Interviewer: What chemical problem does this site pose?

Designer: The target, a C-type lectin domain-containing protein from Onchocercidae, offers a partly greasy helix beside a strand edge, with charges nearby. A binder has to cover one and hydrogen-bond to the other. Every structure and effect on binding here comes from prediction, not laboratory measurement.

Interviewer: The target sequence is: MRFLESENISAVKYERMCVEEDAHLVSIHSETENAFVYGLAGCERVFIGLRGQTSDRFGWLDGSRVDFKNFFPGFPLGTQYCAYMSGESMFWYTDSCFTKGCAVCKKVN

The starting minibinder is: MLLSAEERRRRRLRRLRFALRLARAEGDTVSAEFVEKDGKPTVELNLDLPPRKSDGGDGDDPPTTTVTLIALKPFTPEDAEAIAALVRER

Modelled complex:
């Protein structure tokens, strides 16, 4: 699994930072939740907690079910295992885990 | 990046206002707290999500599930207060 080949990748570091807050990179299960992530983050590339294992299998880092998806048409791309939300829309994209951005963490109380 | 800091703040507030309208139309409760993490201001959004089409958790538990969203990018104190004030609006 190439997702975790290097501990210095940006998306892996963000998950580590969320875990320090007793959280995980955000999982998104509704349009309302998606809208809050979009509004709260304020940067051009918002890493979310969706991770690819293969070209067509993704899962949430917090272990929750994948019951909502908002990929821009044409995504996910099979060689890109990290997911982010654009700062220009609420759509999700994939990219390498080495790109820079910001992140939103989520914890359940 | 062509947007100024003020334009980015206005865009964020507009987007959060949209999210709040969605949540309130569904009966969800939202609160915000200004929190300082390692000397950096941030905002925690607390969302009380009633079960609409979710599994509902542990059966007889209360119907709401509270989740906290935490942005890892630091906010200025002005941005954090603006978000908190927006969430307090009706």
């Amino acid at each position: 699994m190439r997702f975790l080949e290097s501990e210095n990748i940006s998306a892996v570091k963000y998950e580590r930072m969320c875990v320090e807050e007793d959280a995980h990179l955000v999982s998104i299960h509704s349009e309302t939740e998606n809208a809050f992530v979009y509004g709260l983050a304020g940067c051009e590339r918002v890493f979310i907690g969706l991770r690819g294992q293969t070209s067509d299998r993704f899962g949430w880092l917090d272990g929750s079910r994948v019951d909502f998806k908002n990929f821009f048409p044409g995504f996910p791309l099979g060689t890109q295992y990290c997911a982010y939300m654009s700062g220009e829309s609420m759509f999700w994209y994939t990219d390498s885990c080495f790109t820079k951005g910001c992140a939103v963490c989520k914890k359940v109380n | 990046m062509l947007l100024s800091a003020e334009e980015r703040r206005r865009r964020r507030l507009r987007r959060l206002r949209f999210a709040l309208r969605l949540a309130r139309a569904e009966g969800d409760t939202v609160s915000a707290e200004f929190v300082e993490k390692d000397g950096k201001p941030t905002v925690e959004l607390n969302l009380d999500l009633p079960p609409r089409k979710s599994d509902g958790g542990d059966g007889d538990d209360p119907p709401t599930t509270t989740v906290t969203l935490i942005a890892l990018k630091p906010f200025t104190p002005e941005d954090a207060e603006a978000i908190a004030a927006l969430v307090r609006e009706r």

Suppose I mutate the binder from L to P at position 45, R to Q at 52 and I to L at 70. What happens?

Designer: Predicted binding falls sharply, with no reliable pose. L45 packed against target F36 and L40, I70 paired with target C105, and R52 hardly engaged. Proline may disrupt the second strand.

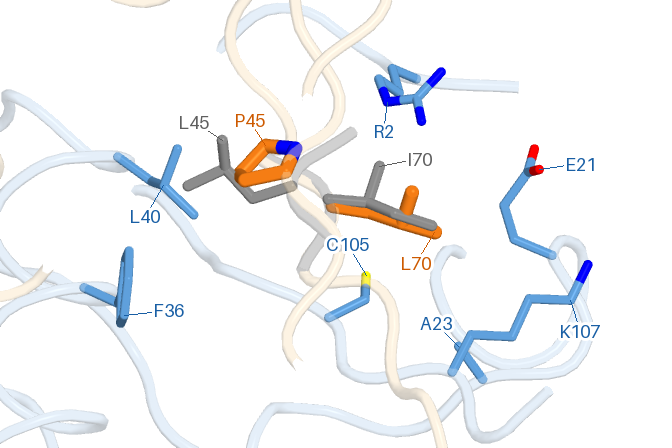
I70L and L45P near target F36, L40 and C105, with old side chains gray, new ones orange and target residues blue. In every panel, a dashed line is a polar contact in that particular model; some don't hold up in repeat predictions, and the text doesn't count them.

Interviewer: Do L to Q at position 16, L to M at 20 and A to V at 23 favour binding?

Designer: The prediction strongly disfavours them and finds no convincing placement. These first-helix residues covered target F36, G39 and L40, a patch that may resist added polarity or bulk.

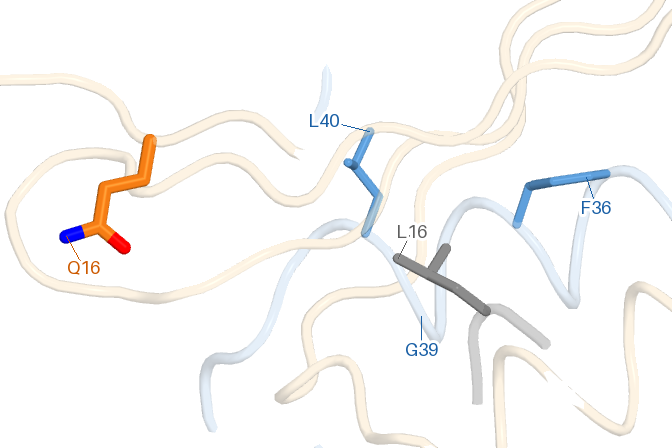
L16Q, overlaid on the earlier pose, beside target F36, G39 and L40.

Interviewer: Is the binder improved by R to Y at position 12 and F to L at 75?

Designer: It appears not; predicted binding worsens. Y12 settles against target G42, but loop residue 75 loses its light touch on target L40, and binder R11 its salt bridge to target E88.

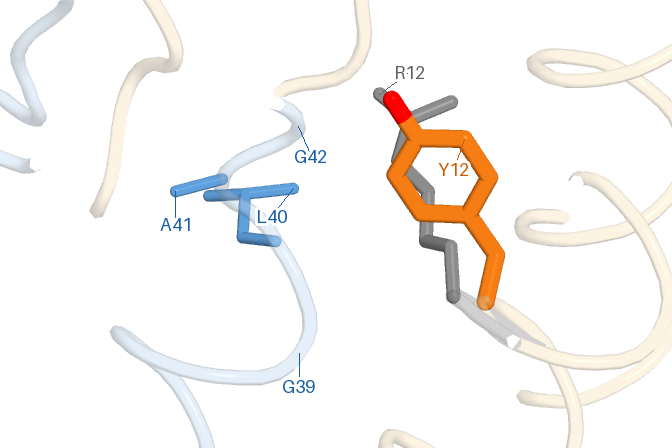
R12Y beside target G39, L40, A41 and G42.

Interviewer: What follows from R to K at position 15, T to A at 68 and L to Q at 69?

Designer: Predicted binding drops steeply. K15 loses arginine's hydrogen bond to target Y38. The binder's third strand also comes loose from target K106, K107 and N109, suggesting that this pairing matters.

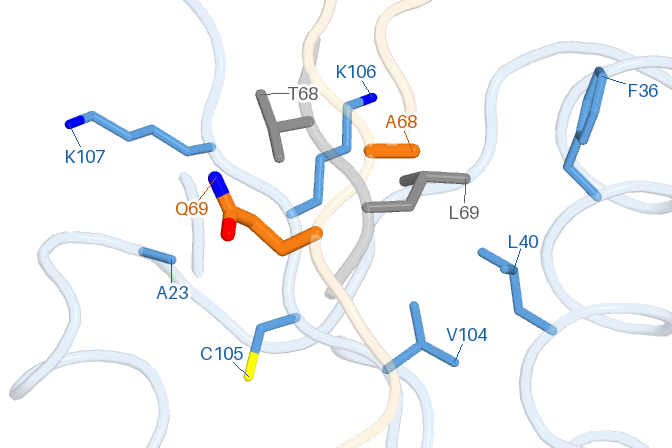
L69Q and T68A near target C105, K106 and K107.

Interviewer: Do T to S at position 66 and A to P at 71 help or hinder?

Designer: They help predicted binding, giving the best design so far, and both carry forward. S66 keeps the backbone bond to target N109 and trades packing for another hydrogen bond. P71 still contacts target L40 and may stiffen the strand's end. Either could be responsible, and the gain comes despite binder R11 losing its salt bridge.

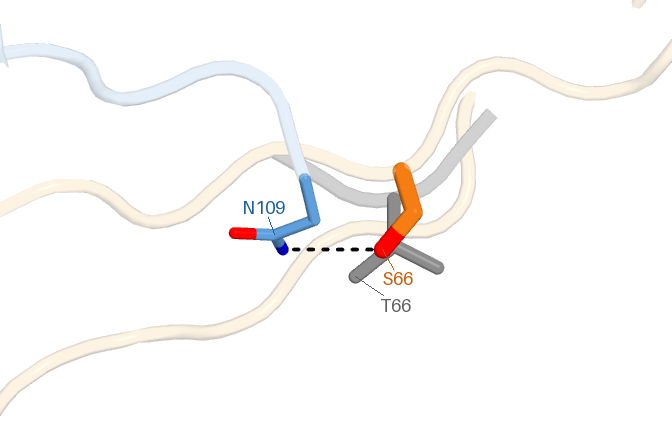
T66S beside target N109.

Interviewer: Is that design improved by R to Y at position 15, A to G at 19 and T to D at 68?

Designer: No, modelled binding worsens. Y15 trades hydrogen bonds with target Y38 and G87 for bonds to E88, while D68 keeps threonine's contacts. Glycine removes the methyl that rested on target A35 and F36, and may loosen the helix.

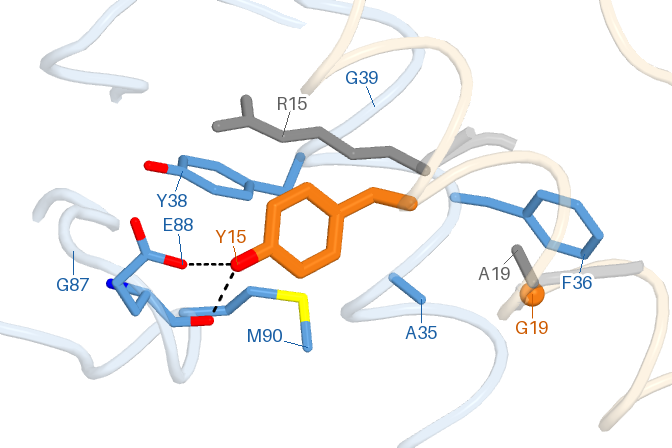
R15Y and A19G near target A35, F36, Y38 and E88.

Interviewer: What happens with A to G at position 19 and I to K at 70?

Designer: Predicted binding decreases greatly. K70 forms a salt bridge with target E21 but approaches the like-charged K107. G19 again gives up its packing, and binder R15 loses its hydrogen bonds.

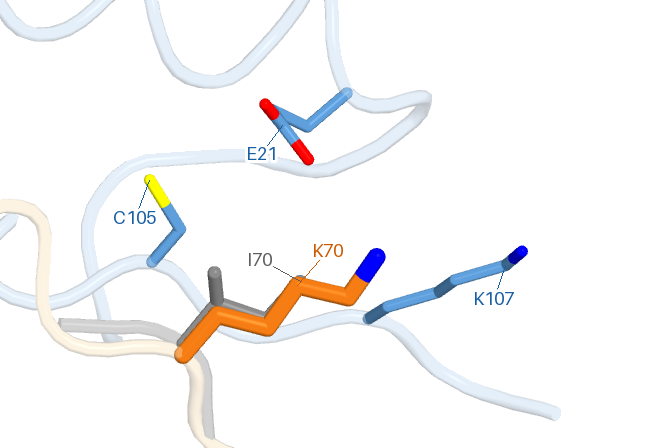
I70K beside target E21, C105 and K107.

Interviewer: Do A to G at position 19, G to A at 59 and V to M at 67 favour binding?

Designer: They are heavily disfavoured in the model. Besides the lost packing at 19, M67 keeps target K106 but misses V108, which valine reached. Loop position 59 makes no lasting contact either way.

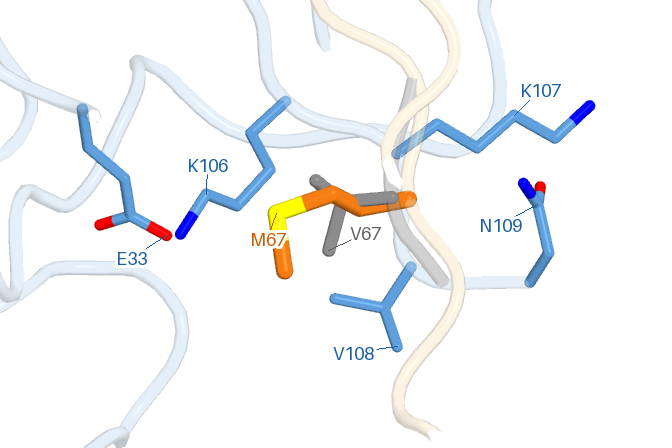
V67M near target K106 and V108.

Interviewer: Is the binder better with R to H at position 15, K to G at 37 and K to R at 40?

Designer: Apparently not; predicted binding is far worse. H15 lies against target Y38 and M90 without arginine's hydrogen bonds. G37 gives up the first strand's salt bridge to target E21, and R40 makes no steady contact.

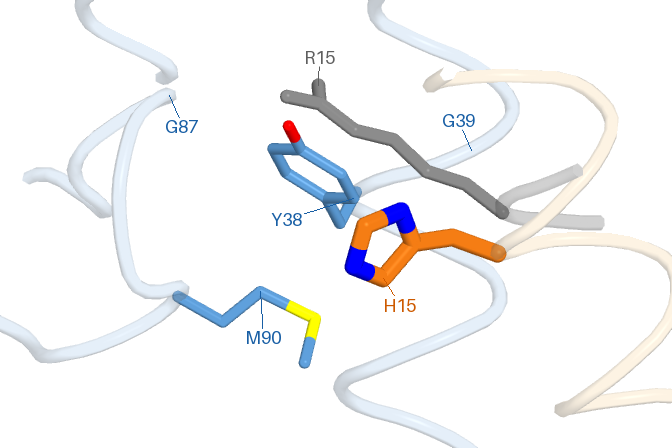
R15H near target Y38, G87 and M90.

Interviewer: Suppose I introduce D to N at position 28, T to D at 68 and I to M at 70?

Designer: Predicted binding decreases. N28 loses a faint contact with target T32, D68 keeps its hydrogen bonds, and M70 adds packing on target C105. The contacts don't explain this decline.

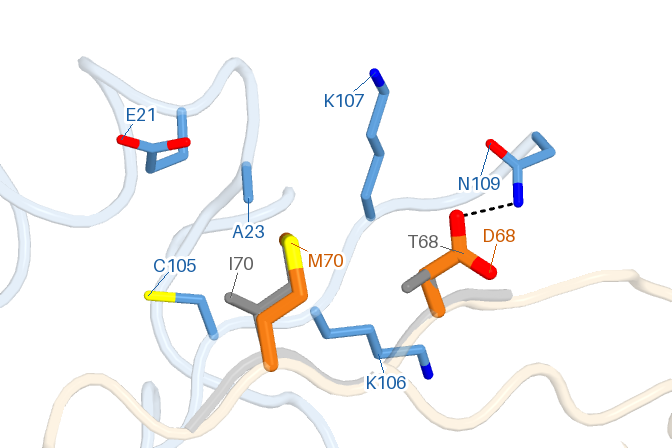
I70M and T68D near target C105, K107 and N109.

Interviewer: Do R to K at position 12, A to D at 19 and D to E at 38 help or hinder?

Designer: They hinder predicted binding considerably. K12 bonds to target A41's backbone, and E38 stays clear. D19 puts a charge against target F36, probably a costly burial, while binder R15 loses its hydrogen bonds.

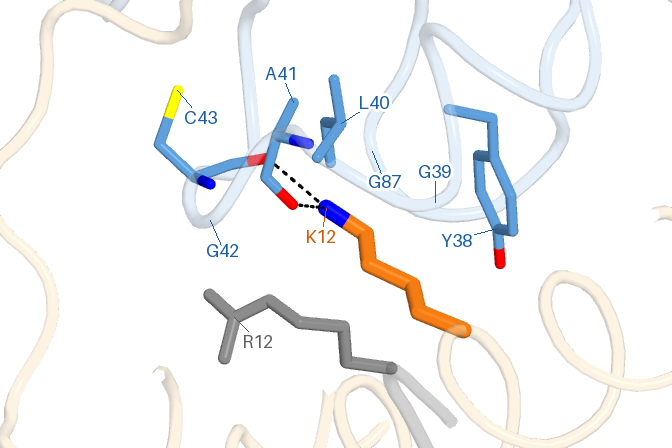
R12K near target Y38 and A41.

Interviewer: Is the binder improved by R to I at position 15, K to F at 37 and K to W at 73?

Designer: No, computed binding worsens. F37 packs against target M1 and F3, and W73 around target G42 and C102. That seemingly fails to repay the lost hydrogen bonds at 15 and salt bridge at 37.

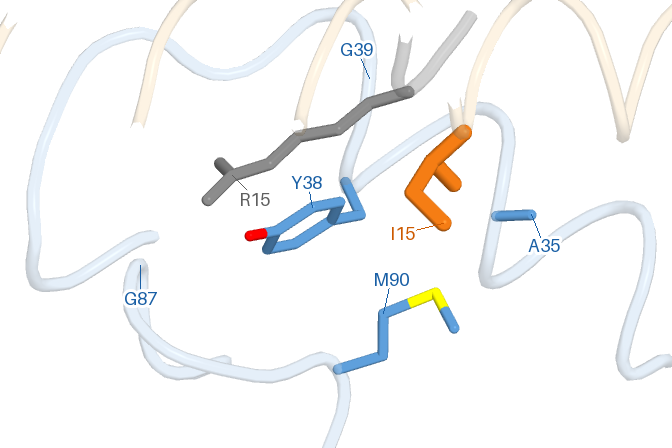
R15I near target A35, Y38 and M90.

Interviewer: What happens with L to A at position 72, K to N at 73 and A to R at 85?

Designer: Predicted binding increases, so all three join the best design so far. A72 releases target M17 and C105 but keeps its backbone bond to A103. Where lysine only grazed the target, N73 hydrogen-bonds to Y14 and A103's backbone. R85, in the second helix, has no stable target contact. The loop's new bonds plausibly help, though no mutation is isolated.

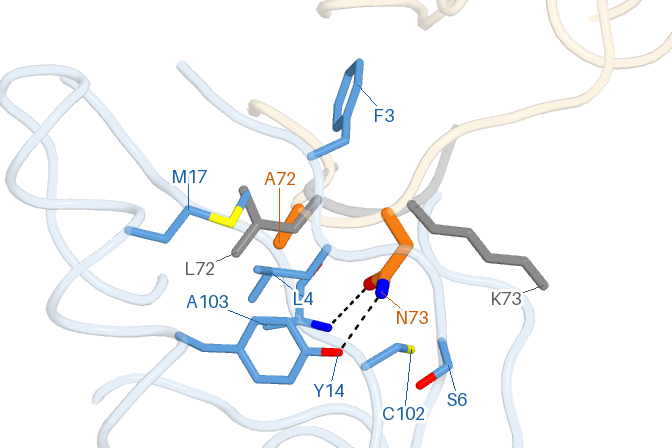
L72A and K73N near target Y14, M17 and A103.

Interviewer: Do V to M at position 67 and T to D at 68 favour binding?

Designer: The prediction strongly disfavours them. M67 again misses target V108, and this time D68 loses the hydrogen bond to target N109. Both original residues are beta-branched, which generally suits strands.

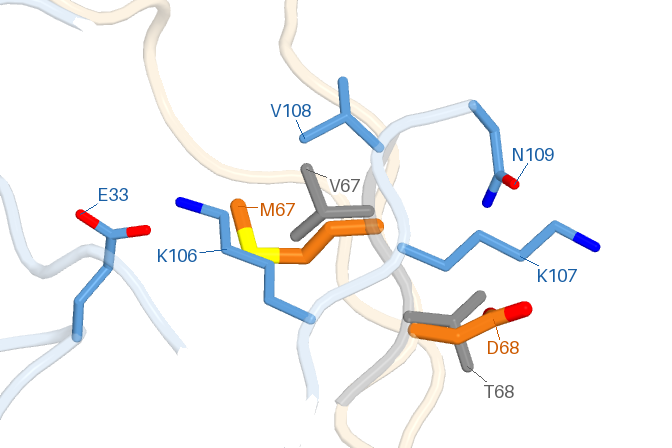
V67M and T68D near target K106, V108 and N109.

Interviewer: Is the binder improved by I to E at position 70, P to L at 71 and N to Q at 73?

Designer: It appears not; predicted binding is much worse. E70 keeps its backbone pairing, while L71 shifts from target L40 to A41. Q73 keeps the bond to target Y14 but loses that to A103, perhaps through its extra length.

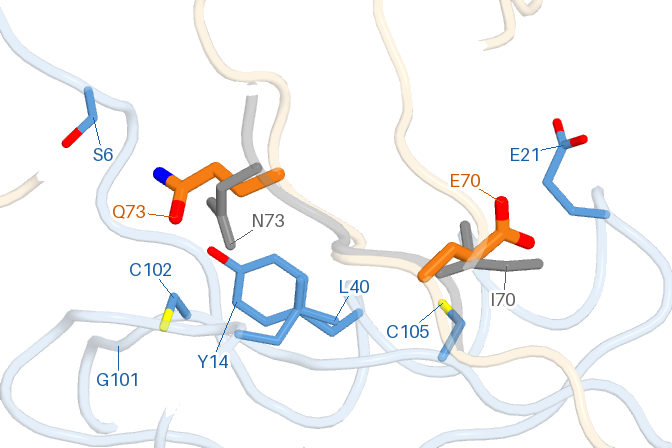
I70E and N73Q near target Y14, E21 and C105.

Interviewer: What happens with S to I at position 54 and I to K at 70?

Designer: Predicted binding stays about level, so neither is kept. I54 sits in a loop without steady contact. K70 retains the backbone pairing and again bridges to target E21. That hints that G19 drove the earlier decline with K70, although the background differs.

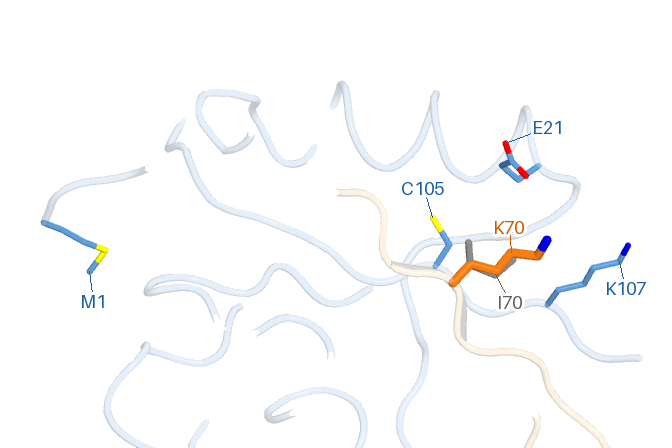
I70K near target E21, C105 and K107.

Interviewer: Which design is best overall?

Designer: The one carrying S66, P71, A72, N73 and R85, predicted to bind far better than the start: MLLSAEERRRRRLRRLRFALRLARAEGDTVSAEFVEKDGKPTVELNLDLPPRKSDGGDGDDPPTTSVTLIPANPFTPEDAEAIARLVRER

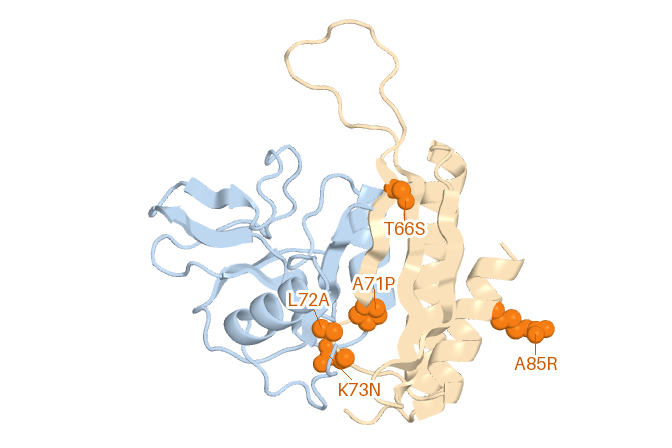
The final complex, target pale blue and binder pale orange, with changed side chains as orange spheres.

Interviewer: What does this target want from a binder?

Designer: The predictions favour a nonpolar helix face over target A35, F36 and G39, with leucines at binder positions 16 and 20 and alanines at 19 and 23, backed by L45 and L47. They favour R15 bonding to target Y38 and G87, and K37 opposite target E21.

Along the target's strand, they favour backbone pairing through S66, T68, I70 and A72, with V67 and L69 packing alongside, P71 on target L40 and a short amide at 73 reaching target Y14 and A103.

They argue against glycine or aspartate at 19, proline at 45, methionine at 67, aspartate at 68 and replacing R15. Because the mutations come in groups, each individual preference remains an inference.